Single changes to a minibinder against a STAS domain-containing protein

The target is a STAS domain-containing protein from Flavobacteriales.

Target sequence: MLIKNKGIKTDTFYIPPFELKIGEIVVLYLFNGQHFYDTEMYLKDIFIGNIKNKNVIVNQKMTFVEHFIEPKLRQIFRPITVGEYLKKKANLKSPYASKIYEIEWINEKTKINTLPGTPRRLLSLYTTLSKTKNIIFDLAGQDYQGAQKIYKIVKEVVNKGGSAILLDCFEDMKNDCTKYIELQYNKI

Starting binder sequence: NEESPSSKLQILIIKILKKIMEEIEEIFKEIGKKTPDEKDRERLIDLYDKIEDEFEDIIEDIRNL

Predicted starting complex, target first:
């Protein structure tokens, strides 16, 4: 048991109980809308261990697959390259640290600010996977093809002894996960 | 919503440190705009990166208290 949620209750919503075990992918459906991002960030902070909730036991801190935001100083004067990102953030001994280079036009000198949405998310995903197989992620900003590609990679890791939580606002993955948990809005 | 007082203090301190880093970045950006020499700009960026790394280390230490 990596994570046990006995029920997360807030003023506005409730997350029903679930457990996350090795080899499982749990989808938390948060509904699309104006509150998705705030809800996502709150739940993510619980599962990565930044905040504590009395109803959530975190035996394994998850690692969030970041939406990398380049500092403006770097954007203006010296854009960050894929090579610099990997050197700073990845475990370079992992086979995942070089997976981004399977995309033929990407090399260590490629500037991150030139990456389209899916290759940019893949860079963050592979970097995270170079350090851990226990991840929490979203598919925000991805079209259908990009979302399917990212999810397939995560499923392969999970099937090989990893674990994952997907914080989702689409229904595409409902029948392709270990557990599907819907957020419930509280009645007043 | 039932966070301990010490956890709330750690979260607040981390937010303050991140705000300070935002201000430091703005200062370095403005200095960089007034620095025409490429080698001097590279030194400025390297110094900023070192400061950022130090702040990240401090934040991680606070999370492990």
């Amino acid at each position: 048991m990596l994570i046990k949620n006995k029920g997360i209750k807030t003023d506005t919503f409730y997350i029903p109980p679930f457990e996350l075990k090795i080899g499982e992918i749990v989808v938390l459906y948060l509904f699309n809308g104006q509150h998705f991002y705030d809800t996502e960030m709150y739940l993510k902070d619980i599962f990565i261990g930044n905040i504590k909730n009395k109803n959530v036991i975190v035996n394994q801190k998850m690692t969030f697959v970041e939406h990398f935001i380049e500092p403006k100083l770097r954007q203006i004067f010296r854009p960050i390259t894929v090579g610099e990102y990997l050197k700073k953030k990845a475990n370079l001994k992992s086979p995942y640290a070089s997976k981004i280079y399977e995309i033929e036009w990407i090399n260590e000198k490629t500037k991150i600010n030139t990456l389209p949405g899916t290759p940019r998310r893949l860079l963050s995903l592979y970097t995270t996977l170079s350090k851990t197989k226990n991840i929490i992620f979203d598919l925000a900003g991805q079209d259908y093809q990009g979302a399917q590609k990212i999810y397939k990679i995560v499923k392969e890791v999970v099937n090989k002894g990893g674990s994952a939580i997907l914080l989702d606002c689409f229904e595409d993955m409902k029948n392709d996960c270990t557990k599907y948990i819907e957020l419930q809005y509280n009645k007043i | 919503n039932e966070e301990s007082p010490s956890s709330k203090l750690q979260i607040l301190i981390i937010k303050i440190l991140k705000k300070i880093m935002e201000e430091i970045e703005e200062i370095f950006k403005e200095i960089g705009k007034k620095t025409p020499d490429e080698k001097d700009r590279e030194r400025l960026i390297d110094l900023y990166d070192k400061i950022e790394d130090e702040f990240e280390d401090i934040i991680e230490d606070i999370r492990n208290l």

All structures and binding outcomes here are computed predictions, not measurements.

Q: The starting binder, the first parent sequence, has no reliable placement on the target, so its contacts are unknown. K33R swaps one positive side chain for another in its first helix. Is predicted binding tighter, looser or the same?

A: Looser. The variant cannot be placed reliably either, so no contacts explain the drop.

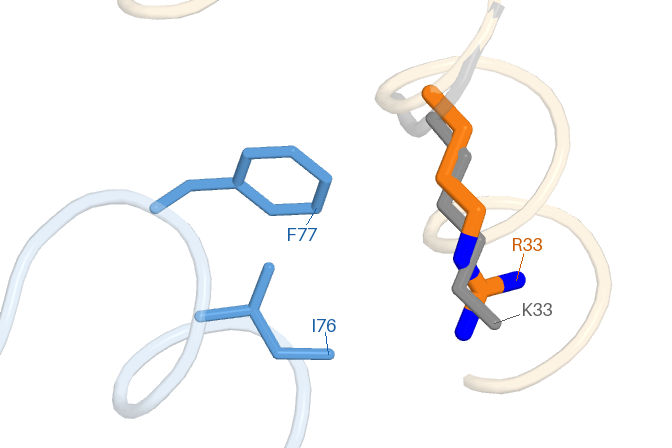
K33R is shown near target I76 and F77, with the old side chain gray, the new one orange and target residues blue. Each close-up shows one of several predicted models, with close polar atoms joined by dashes; the discussion ignores those that don't recur across predictions.

Q: E56I replaces an acid in the binder's second helix, with no known partner, by a branched hydrophobic residue. Is this change neutral for binding?

A: No, it is predicted to be detrimental. The pose stays uncertain, so a need for charge here is only a guess.

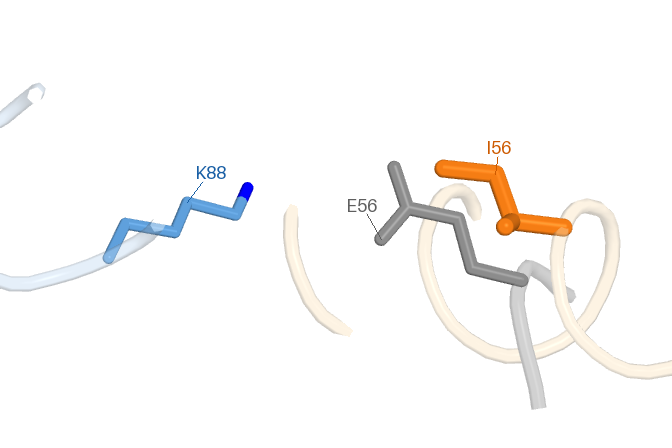
E56I is shown with target K88.

Q: E2S puts a small, uncharged polar residue in the binder's opening loop, where E2 has no established contacts. Which label fits: beneficial, detrimental or neutral?

A: Neutral in the prediction, and it is not kept. A pose does emerge, in which S2 makes backbone-to-backbone hydrogen bonds with target K9 and K54, forms further hydrogen bonds with N53 and the K9 backbone, and rests against K54 and N55. These contacts bring no clear advantage.

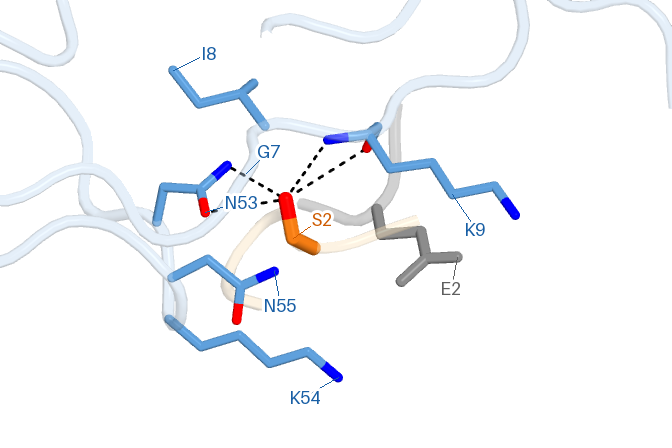
E2S is shown with target K9, N53, K54 and N55, the old binder laid onto the new pose.

Q: E25A trims an acid in the binder's first helix, its partners unknown, to a methyl group. Does this damage the interface?

A: Yes, binding is expected to suffer. With no dependable pose, the cause is unclear.

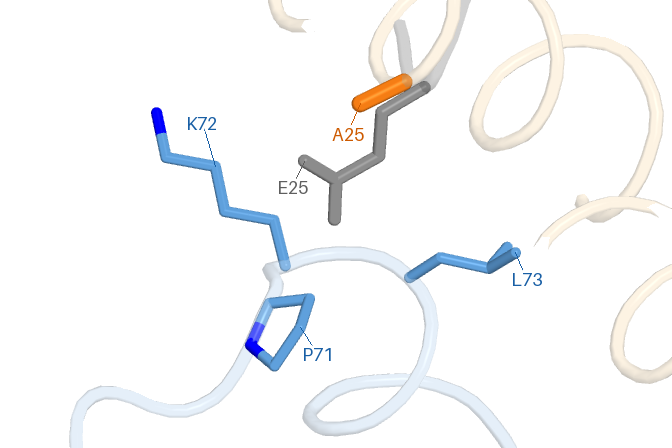
E25A is shown with target P71, K72 and L73.

Q: I45N makes a hydrophobic position in the binder's second helix polar. I45 has no assigned contacts. Is the variant a stronger or weaker binder than the parent sequence?

A: Weaker, as modelled, and still without a settled pose. Asparagine offers less nonpolar surface and suits helices poorly, and either could matter.

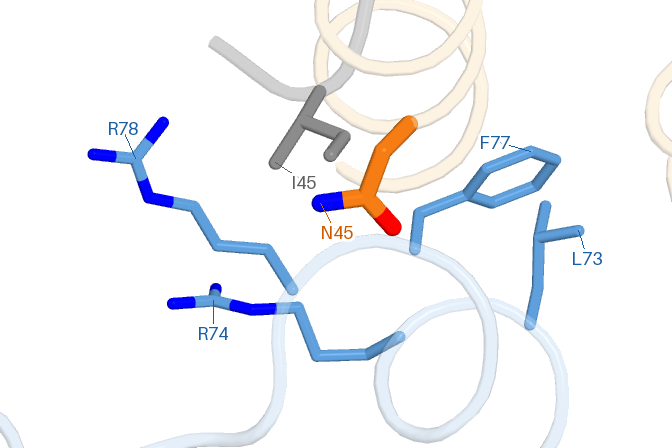
I45N is shown with target L73, R74, F77 and R78.

Q: I45V shortens the same isoleucine by one carbon and keeps its branching. What is the verdict: tighter, looser or the same binding?

A: About the same by prediction, so I45 stays. This variant does find a pose, with V45 against target L73, R74 and R78. Valine's resemblance to isoleucine may explain why it is tolerated.

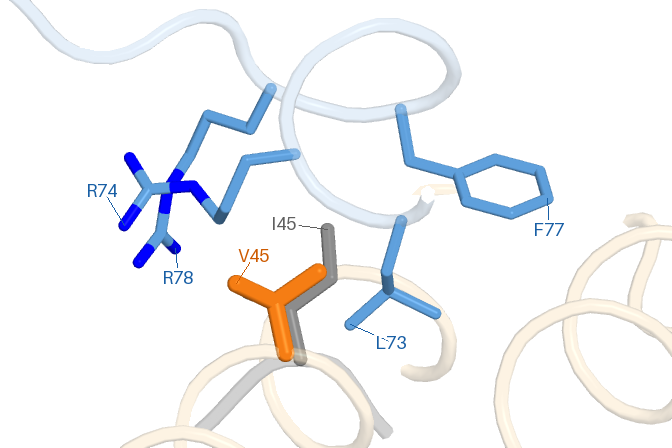
I45V is shown with target L73, R74, F77 and R78.

Q: I45L keeps that isoleucine's size but moves its branch farther from the backbone. Is it neutral as far as binding goes?

A: No, the computed effect is detrimental, and no trustworthy pose appears. Set beside valine, this suggests that shape matters here as well as hydrophobicity.

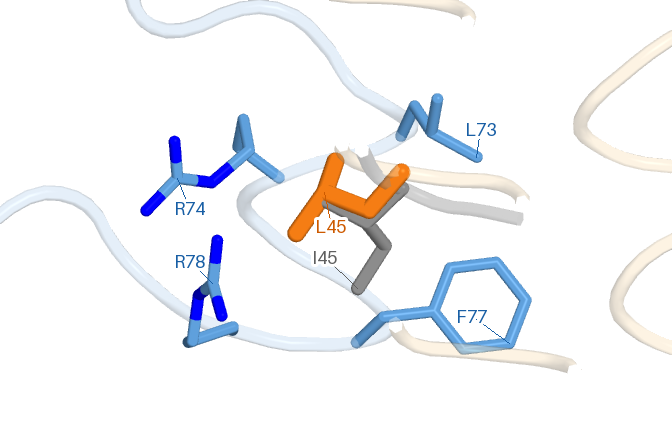
I45L is shown with target L73, R74, F77 and R78.

Q: D49E lengthens an acid in the binder's second helix whose contacts are undetermined. Is it beneficial, detrimental or neutral?

A: Detrimental, according to the prediction. The placement remains unresolved, but keeping the charge is apparently not enough.

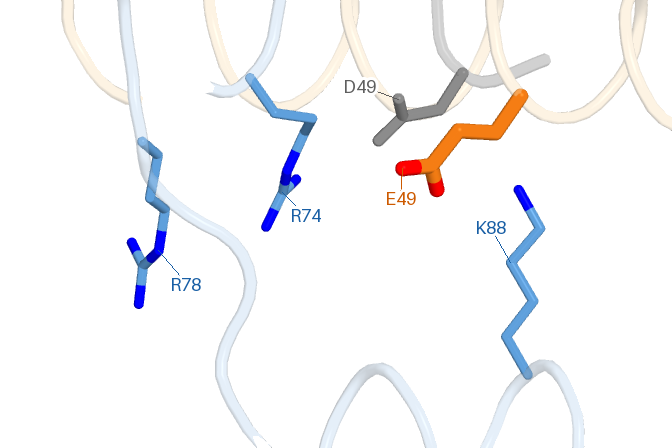
D49E is shown with target R74, R78 and K88.

Q: D49W exchanges the same aspartate for a bulky aromatic residue. Does it harm the interface?

A: Yes, modelled binding suffers, again with no firm pose. Both results at this position would fit a preference for a short acid.

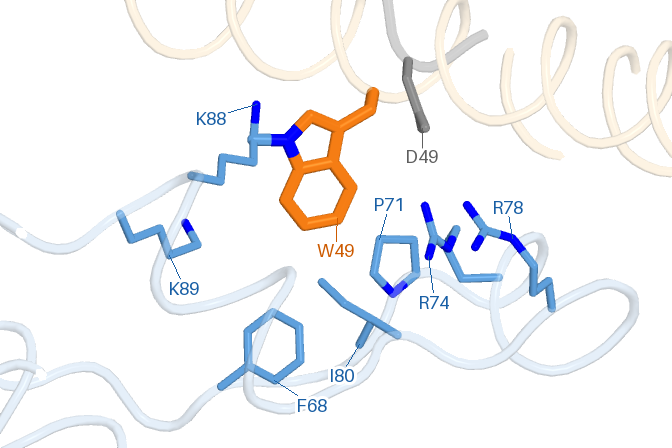
D49W is shown with target residues including P71, R74, R78 and K88.

Q: K33Y puts an aromatic ring in the binder's first helix, in place of a lysine with no known contacts. Is this variant stronger or weaker than the parent sequence?

A: Stronger in the prediction, and it becomes the parent sequence. The binder now has a defined pose, with Y33 against target I76 and F77. A ring plausibly suits these hydrophobic helix residues better than charged lysine or arginine does.

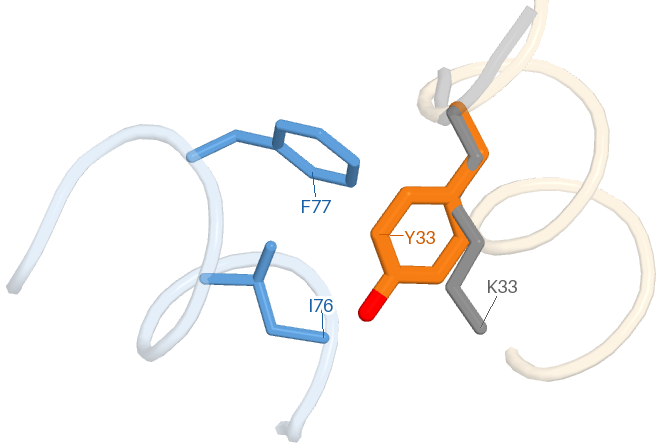
K33Y is shown with target I76 and F77.

Q: G32A adds a methyl group to the neighboring binder position, where glycine only grazes target F77. Is binding tighter, looser or the same?

A: Tighter, as computed, and the change is carried forward. A32 packs against F77, and binder E25 gains contact with target L73. The methyl probably fills a small gap and may also steady the helix.

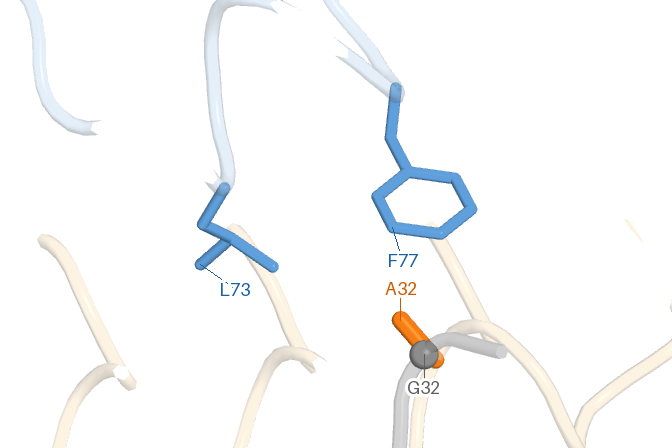
G32A is shown with target L73 and F77.

Q: K29V replaces a lysine in the binder's first helix, lying against target I76, with a compact hydrophobic residue. Is this a neutral change?

A: No, it is predicted to be beneficial and joins the parent sequence. V29 meets target K72 and L73, while binder E25 shifts its packing from L73 to K72. Binder E3 and I11 lose contact with target Y42 and I51, respectively. Valine may help by covering L73 and removing a positive charge near K72.

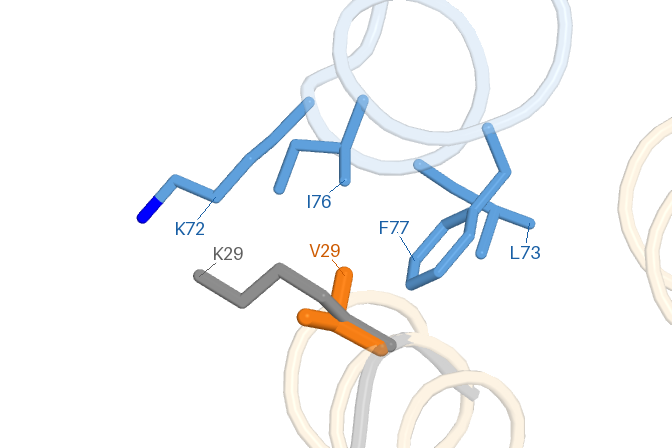
K29V is shown with target K72, L73, I76 and F77.

Q: F28L shrinks a residue in the binder's first helix whose ring rests on target L73. Which label applies: beneficial, detrimental or neutral?

A: Detrimental in the model, so F28 stays. Leucine hardly reaches L73, which suggests that the larger ring is needed to span the gap.

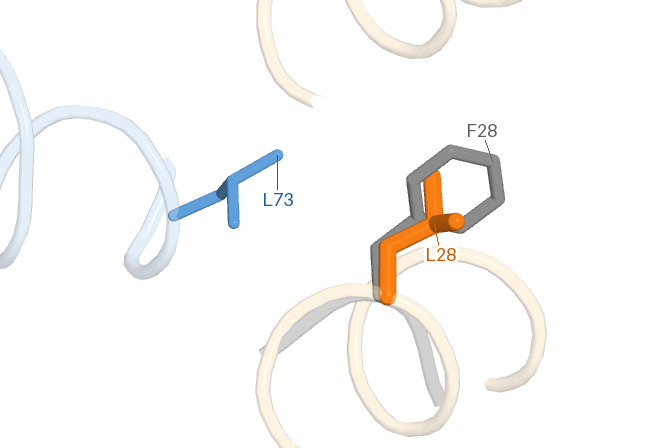
F28L is shown with target L73.

Q: In the current parent sequence, binder I45 sits among target L73, R74, F77 and R78. Does cutting it back with I45A damage the interface?

A: Yes, predicted binding suffers greatly, and the variant no longer has a reliable pose. Alanine probably leaves a hollow where isoleucine fits between the target's hydrophobic side chains and arginine stems.

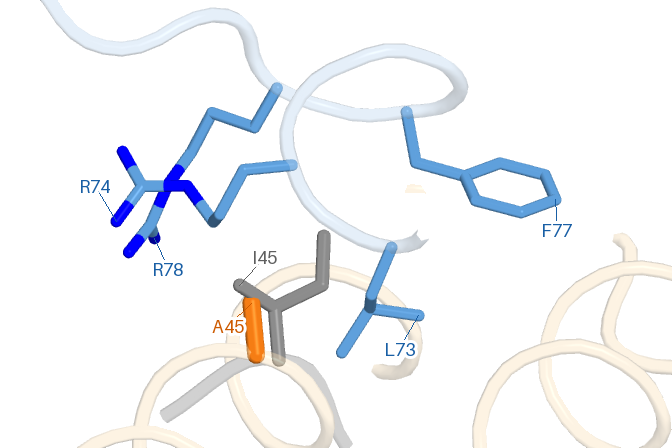
I45A is shown with target L73, R74, F77 and R78.

Q: E25D shortens a binder acid that touches target P71 and K72 and hydrogen bonds to the backbone of K72 and L73. Is the variant stronger or weaker than the parent sequence?

A: Stronger, as modelled, and it is kept. D25 holds the same contacts, while binder E3 and I11 pick up target I51 and binder V29 reaches target I76. The shorter acid may cap the start of the target helix more snugly, a role the earlier alanine could not fill.

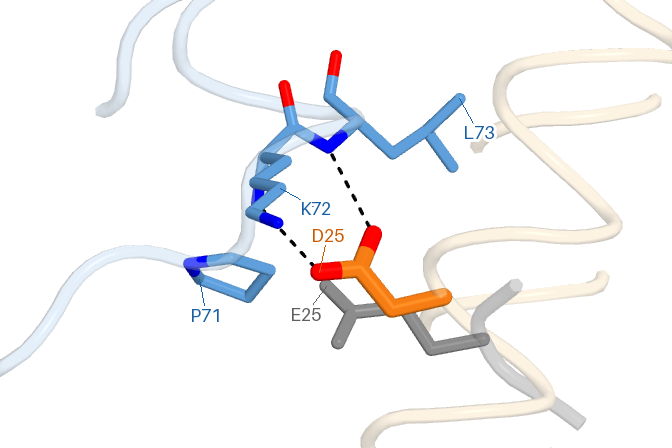
E25D is shown with target P71, K72 and L73.

Q: A32P puts proline in the binder's first helix, where alanine contacts target F77. What is the verdict: tighter, looser or the same?

A: Far looser in the prediction, so A32 remains. P32 touches both L73 and F77 on the target, but binder V29 loses target I76 and binder R41 loses F77. Proline lacks the backbone hydrogen bond donor that a helix uses, and probably distorts this stretch.

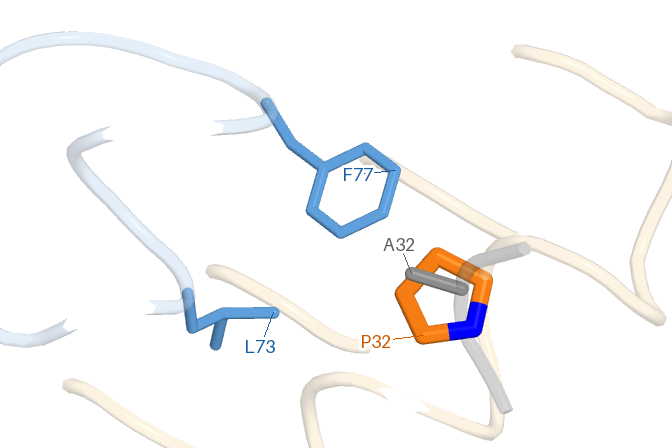
A32P is shown with target L73 and F77.

Q: S7D adds a negative charge early in the binder's first helix, where serine just brushes target K52. Is it neutral for binding?

A: Yes, it is computed to be about neutral and is not adopted. D7 hydrogen bonds to the K52 backbone, which may only repay the cost of displacing water.

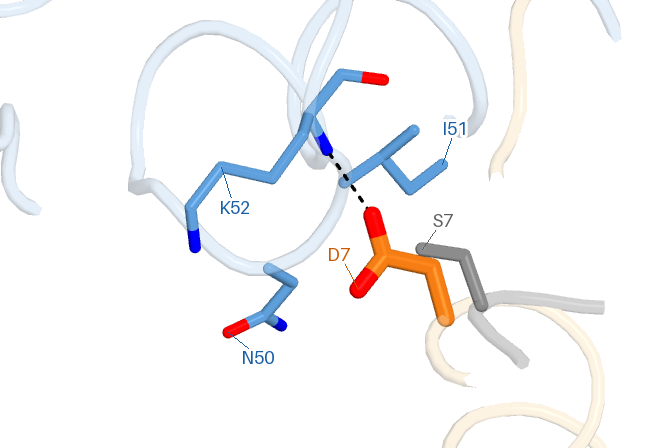
S7D is shown with target N50, I51 and K52.

Q: R63Y trades an arginine late in the binder's second helix, lying against target N50, for an aromatic residue. Is it beneficial, detrimental or neutral?

A: Neutral by prediction, and the parent sequence stands. Y63 also lies against N50, while binder E3 loses target I51. The contact with N50 seems not to depend on charge.

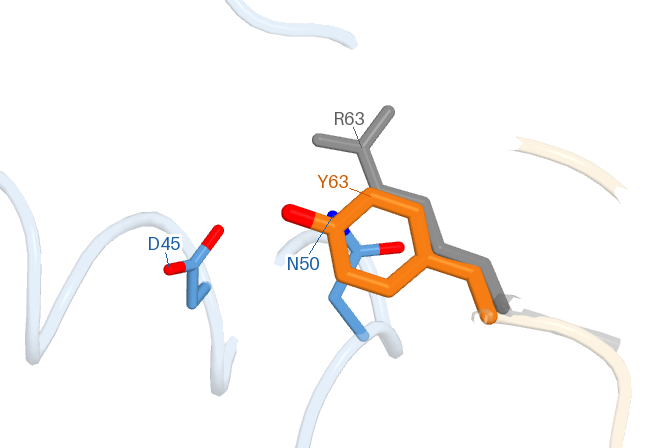
R63Y is shown with target D45 and N50.

The best design combines E25D, K29V, G32A and K33Y. It is predicted to bind far better than the start, with a confidently modelled interface.

Final binder sequence: NEESPSSKLQILIIKILKKIMEEIDEIFVEIAYKTPDEKDRERLIDLYDKIEDEFEDIIEDIRNL

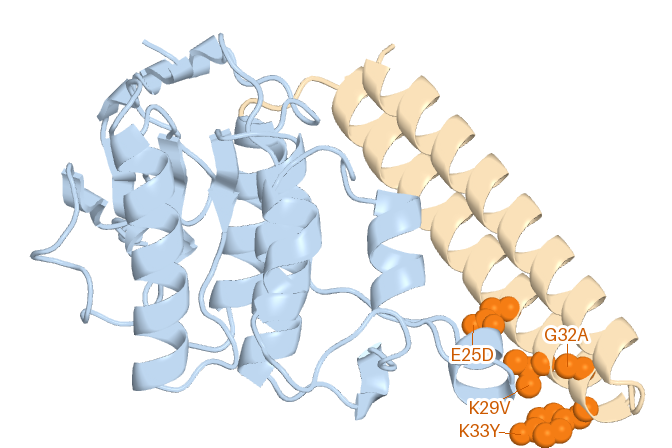
The whole final complex is shown with the target pale blue, the binder pale orange and the side chains that differ from the start as orange spheres.

The predictions favor a binder that covers target L73, I76 and F77 with well-fitted nonpolar side chains. On the binder, that means aromatic rings at 28 and 33, a compact valine at 29, alanine at 32, and isoleucine at 45, where valine is tolerated in the starting design. They also favor a short acid at 25 to meet the backbone of target K72 and L73.

Around this patch, the modelled interface pairs binder acids with the target's positive charges: E26 with K72, E42 and D46 with R78, D49 with R74 and R78, and E52, D53 and E56 with K88. Of these acids, only D49 and E56 are tested, and the original residue is preferred at both. The changes tried at binder positions 2, 7 and 63 make little difference.

Above all, the predictions argue against proline at binder position 32 and alanine at 45. They also disfavor leucine at 28, leucine or asparagine at 45, arginine at 33, a longer acid at 49, and removing the acids at 25, 49 or 56.